Minibinder variants against L-threonylcarbamoyladenylate synthase

The target is L-threonylcarbamoyladenylate synthase from Bacteroidota.

Target sequence: MVDFEKDIEQCLAVLKKGGTILYPTDTVWGIGCDATNADAVQKIYDIKQRPDEKAMIVLVADEREVLQYVASPDLAVFDYLQHANKPTTVIYENAIGLADNLTGNDGSVAIRICNEQFCKHLLKRFRRPIVSTSANISGQPTAKLFSDIDFEIKKRVDYVVGYRQDDTTNATPSSVIKWDNGKATIIRS

Starting binder sequence: MTARERWIDQYARWMHRRELSLAAGAPIEGEEVEREAREDAPFVGRILERDGISPAEFERYMAAARR

A model of the two together, with the target as the first chain:
């Protein structure tokens, strides 16, 4: 068993204080924070130097948490997700309880259920959703490996996870869908 | 069926599947199973209250989901 317990404890301490982390996910490495804390979310925008906003993704541990942060979602989406071939992000309408600067003007939010072992443990322990956005300065390419991450990102976050820094497995971005009344609209495959 | 009724039906079916999964113990082990079972009742209560669904109304849908 890989020992990431020290990383979990450090991340929890940072997240609870409204700080930022750099961590591995089921896709690429991400910059994260407490998704219910607007000031923390703003820190991530500042780190990324984002003049043009892209929706950030919110990670949750399971379907139950989707129900907590989305009002009355079409639950048929969960059957779709169980058969998906790759990590899939869903854009839901009617977000509730998340930071105001995360949701779209229409109240929408992008959420992914993350099954990667480190993220799942962290999410279960933190018991709140965590922001995930690619670990790059806005306008620069997405880093595929930890070693590709701009040193300025590593320097500016409050904690850099040690687990999987030497992982050379190529990661791909998630699929992104919008779920509307029983149908998936593919935003990014 | 109204959009509200459809959602209550989906939620009840989701809860039933979760009950079966927890009863089987997979993919959850030991203390985790017990903790999640304990947390589910208050969680359901909060969602029902948030969405204005009476416990009696929800129980009718649960009975249908359980067959």

All structures, and all gains, losses and ties in binding, are computed estimates rather than measurements.

Is E39Y+R50F worth making in the starting binder, the first parent?

Result: Probably not; binding is predicted to fall sharply. In the parent, Glu39 forms salt bridges with target Arg64 and Arg127, while Arg50 hydrogen-bonds to the backbone of target Leu67 and rests against Ile96. The mutant cannot be placed reliably, so lost charge pairing and hydrogen bonding are only inferred causes.

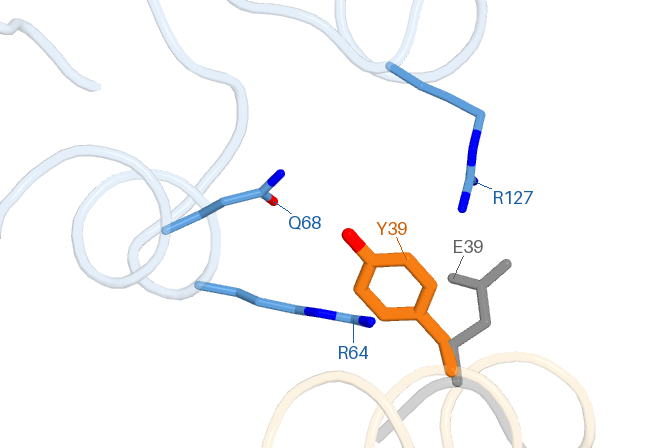
E39Y overlaid on the parent's pose, with the old side chain gray, the new one orange, and target Arg64, Gln68 and Arg127 blue. Only one of the repeated predictions is pictured each time, with dashes for its possible hydrogen bonds; a bond that most other predictions lack is treated as absent in the text.

Is Q10M+E36R predicted to strengthen or weaken binding?

Result: Predicted to weaken it greatly. The parent's Gln10 hydrogen-bonds to target Asp74 and the Leu75 backbone, and its Glu36 pairs with target Lys124. No dependable complex emerges, but methionine lacks glutamine's polar amide, and arginine could repel that lysine.

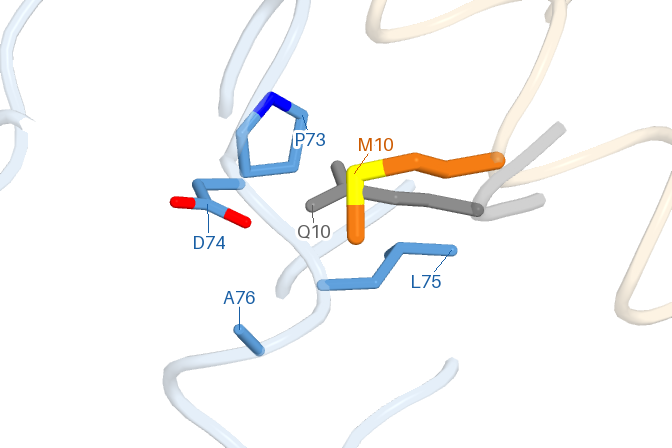
Q10M beside target Pro73, Asp74, Leu75 and Ala76.

Which label fits the prediction for W14L+R17Y: beneficial, detrimental or neutral?

Result: Detrimental. Binder Trp14 hydrogen-bonds to target Glu63 and also lies against Arg64, Leu67, Leu75 and Phe78, whereas binder Arg17 only grazes target Asp79. Leucine may be too small to cover that patch, though the mutant's position is uncertain and neither change is tested alone.

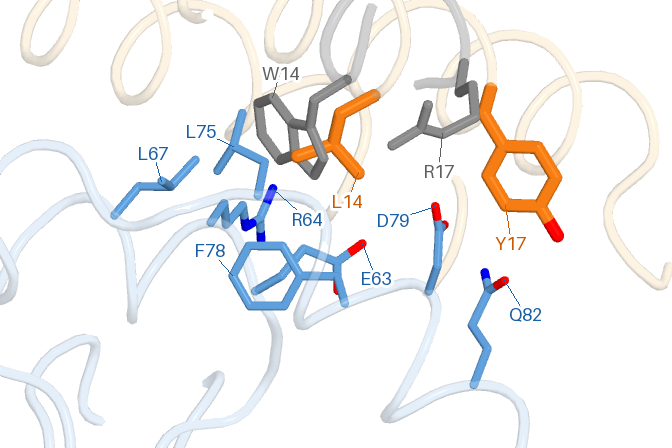
W14L+R17Y with target residues including Glu63, Leu67, Phe78 and Asp79.

Is F43W+R50Y likely to make the binder stickier toward the target?

Result: No, it is predicted to be far less sticky. The parent's Phe43 nestles against target Arg64, Leu67 and Gln68. Tryptophan may crowd this site, and tyrosine may miss binder Arg50's bond to the target backbone, but there is no trustworthy structure to check either idea.

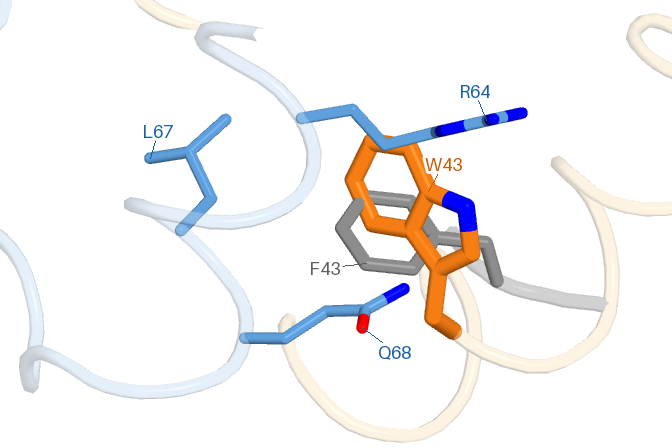
F43W beside target Arg64, Leu67 and Gln68.

Would R18M be worth making?

Result: Probably not; binding is predicted to fall. Binder Arg18 sits near target Arg64, so removing its positive charge might seem helpful. The mutant has no well-defined placement, and the parent's contacts do not explain the loss.

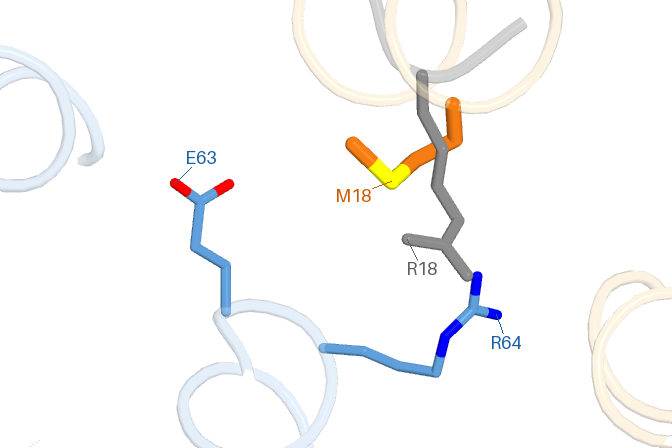
R18M near target Glu63 and Arg64.

Is F43L+G45A expected to strengthen or weaken binding?

Result: Predicted to strengthen it, and this mutant becomes the parent. On the binder's second helix, Leu43 keeps contact with target Arg64 and Gln68 but loses Leu67. Binder Asp51 gains a hydrogen bond to target Ser72, while binder Arg50 loses its backbone bond. Position 45 has no lasting target contact before or after. Alanine may steady the helix better than glycine, but the two effects cannot be separated.

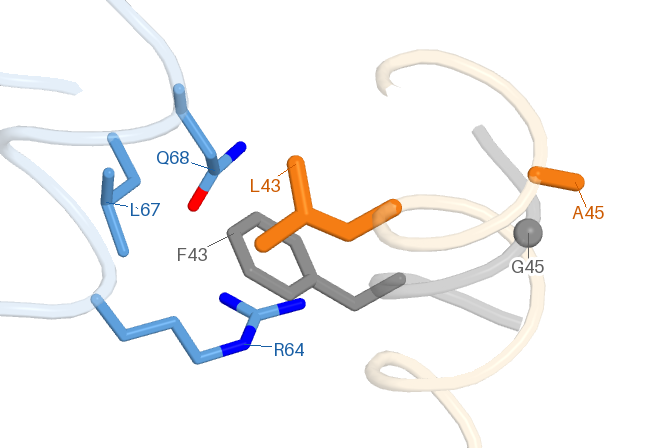
F43L+G45A with target Arg64, Leu67 and Gln68.

Is W14F+R35E predicted to be beneficial, detrimental or neutral?

Result: Neutral, so the parent stays. Binder Phe14 retains most of tryptophan's packing but loses the hydrogen bond to target Glu63 and the contact with Arg64. Binder Glu35 turns a like-charge approach to target Arg127 into a salt bridge. With other contacts also shifting, gains and losses may cancel.

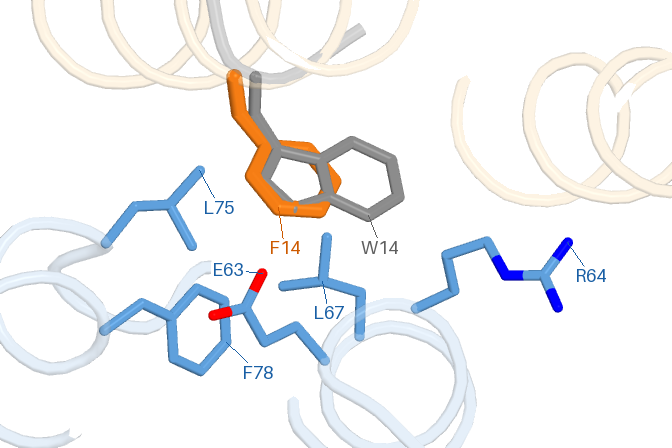
W14F among target Glu63, Arg64, Leu67, Leu75 and Phe78.

Should Y11Q+R35W make the binder stickier?

Result: No, it is predicted to be less sticky. Binder Tyr11 lies against target Leu67 and Leu75, whereas Gln11 hydrogen-bonds to target Arg64. Binder Trp35 loses arginine's contact with target Arg127. The whole binder shifts, and its Trp7 leaves target Ser72 and Pro73, suggesting that a ring at position 11 helps hold the alignment.

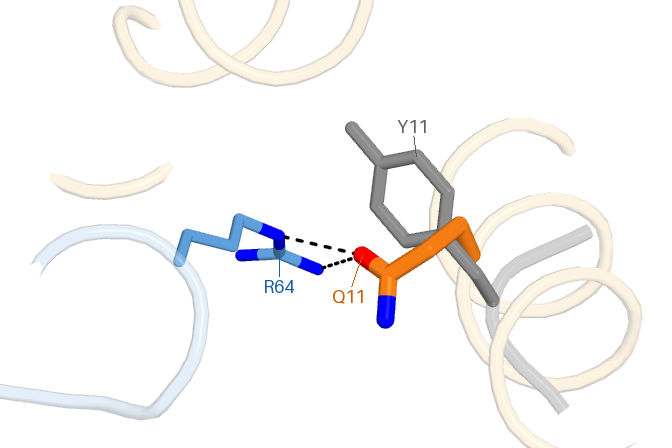
Y11Q near target Arg64, with the parent overlaid on the new pose.

Is W7Y+I47F a worthwhile pair of changes?

Result: Probably not; a large drop in binding is predicted. The parent's Trp7 rests on target Ser72 and Pro73 and hydrogen-bonds to the Pro73 backbone, while its Ile47 only brushes target Leu67. The mutant finds no convincing fit. Tyrosine may misplace the hydrogen-bond donor, or phenylalanine may be too bulky.

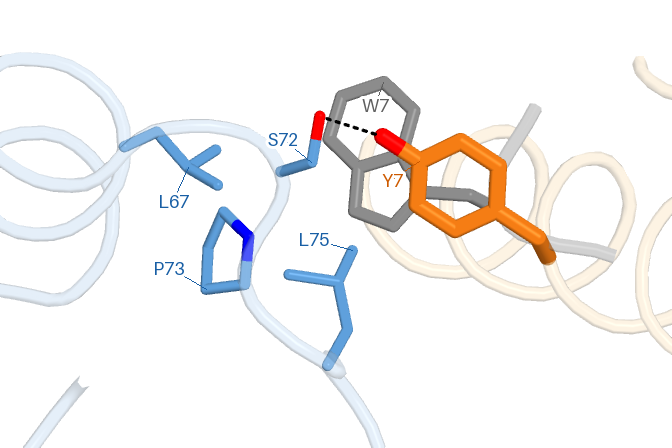
W7Y beside target Leu67, Ser72, Pro73 and Leu75.

Is Y11F predicted to strengthen or weaken binding?

Result: Predicted to strengthen it, and the change is carried into the parent. Binder Phe11 touches target Leu67 and Leu75 just as tyrosine does, so the contacts alone do not explain the gain. Plausibly, these nonpolar leucines suit a ring with no hydroxyl to pull away from water.

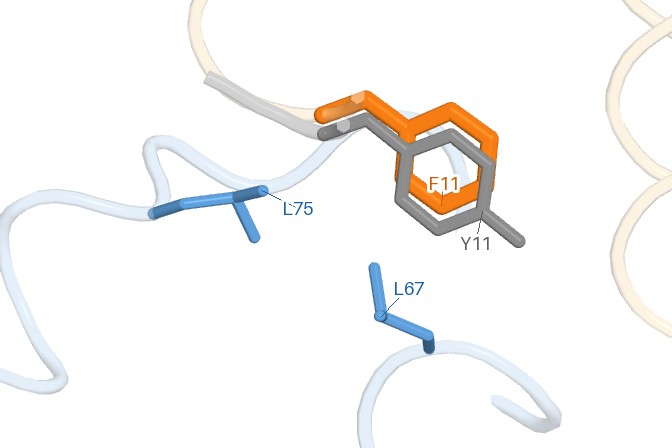
Y11F against target Leu67 and Leu75.

How should I47V+R50Q be labelled: beneficial, detrimental or neutral?

Result: Strongly detrimental to predicted binding. Binder Val47 loses isoleucine's faint contact with target Leu67. This parent's Arg50 lies along target Ala71 and Ile96, which Gln50 scarcely reaches. The shorter side chains may leave this edge loose, despite added packing elsewhere.

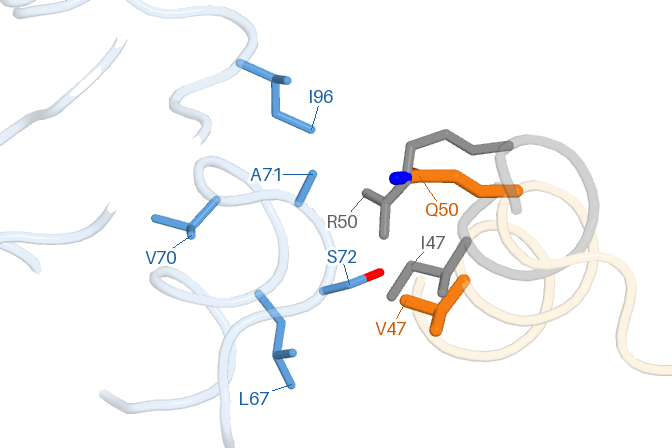
I47V+R50Q with target Leu67, Val70, Ala71, Ser72 and Ile96.

Is F11W likely to give a stickier binder?

Result: No, it is expected to be much less sticky. The parent's Phe11 fits against target Leu67 and Leu75, but the mutant cannot be positioned with confidence. Since tryptophan is also aromatic, its size or shape is the likely problem.

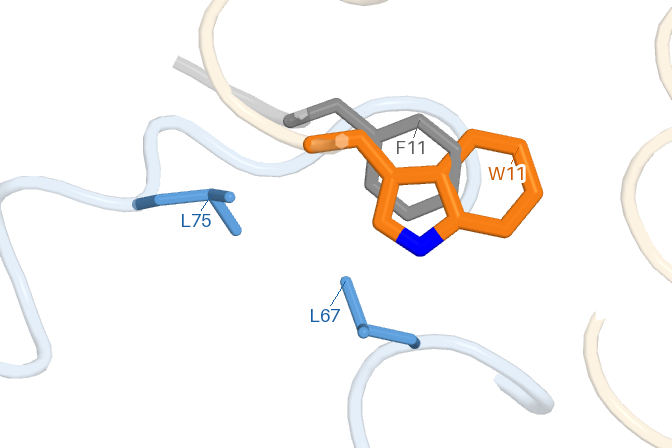
F11W beside target Leu67 and Leu75.

Is W7N worth adopting?

Result: Probably not; predicted binding falls steeply. Binder Asn7 makes no persistent contact, giving up the packing against target Ser72 and Pro73 and the bond to the Pro73 backbone. Asparagine can donate hydrogen bonds, but apparently lacks the reach and broad face this target loop needs.

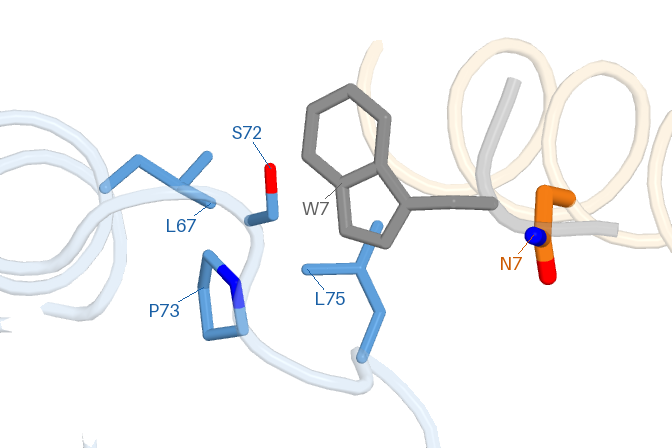
W7N near target Leu67, Ser72, Pro73 and Leu75.

Is G25R+L43F expected to strengthen or weaken binding?

Result: Predicted to strengthen it, making this mutant the parent. The binder's restored Phe43 contacts target Arg64 and Leu67, trading away Gln68. Binder Arg25 comes near the like-charged target Lys124, where glycine has no steady contact, yet binder Glu32 gains a salt bridge to that lysine and binder Glu39 gains one to target Arg64. Ring packing, a steadier first helix or these charge pairs could contribute, so neither change earns sole credit.

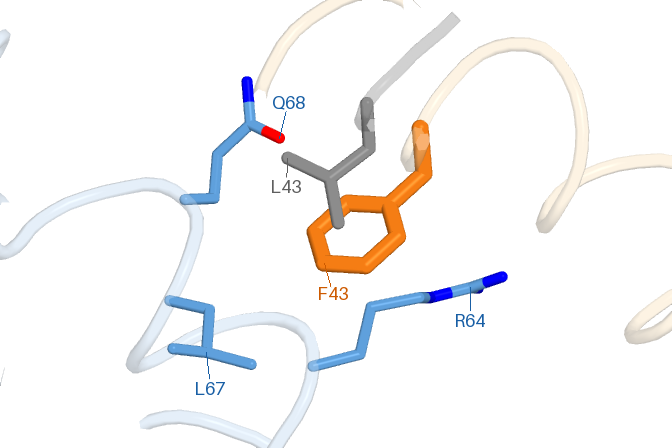
L43F beside target Arg64, Leu67 and Gln68.

Beneficial, detrimental or neutral: which describes E36Q+D40I?

Result: Detrimental, with a large predicted loss. The parent's Glu36 and Asp40 form salt bridges with target Lys124 and Arg64, respectively. In the mutant, Gln36 has no stable partner, Ile40 only skims target Arg64, and Glu32 loses its bridge too. This basic patch appears to need acidic partners, and a new pairing of binder Arg18 with target Glu63 does not compensate.

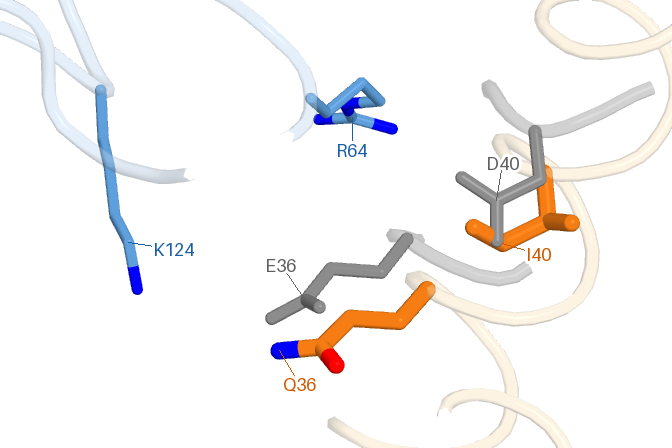
E36Q+D40I with target Arg64 and Lys124.

The best design overall carries Y11F+G25R+G45A and ranks far above the start in the predictions, with a confidently modelled interface.

Final binder sequence: MTARERWIDQFARWMHRRELSLAARAPIEGEEVEREAREDAPFVARILERDGISPAEFERYMAAARR

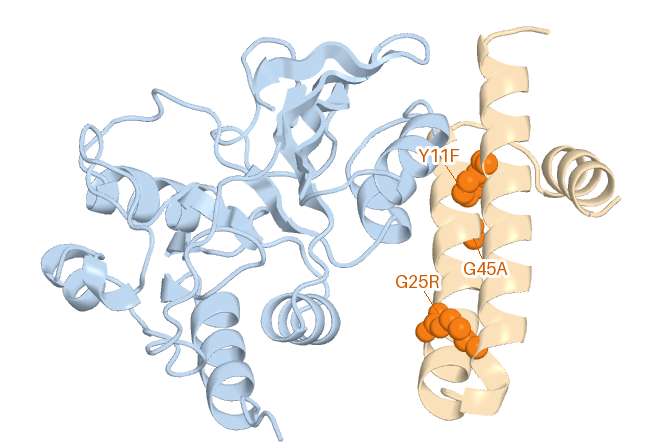
The final complex, with the target pale blue, the binder pale orange, and side chains that differ from the start as orange spheres.

On the binder's first helix, the predictions favor Trp7 against the target's Ser72 and Pro73, a polar Gln10 for target Asp74 and the Leu75 backbone, and Phe11 against target Leu67. Position 14 appears to want an aromatic ring over target Leu67, Leu75 and Phe78: tryptophan, or phenylalanine when accompanied by R35E.

On the second helix, they favor acidic side chains at 32, 36, 39 and 40, facing target Arg64, Lys124 and Arg127. Binder Phe43 supplies nonpolar packing, with leucine also workable alongside Ala45, and the long Arg50 reaches target Ile96 and the Leu67 backbone. Replacing binder Gly25 and Gly45 accompanies predicted gains, though only in paired changes.

The predictions argue against shrinking binder Trp7, putting tryptophan at 11 or swapping Arg18 for methionine. Paired changes also caution against glutamine at 11, leucine at 14, replacing binder Arg50 and stripping negative charge from the second helix.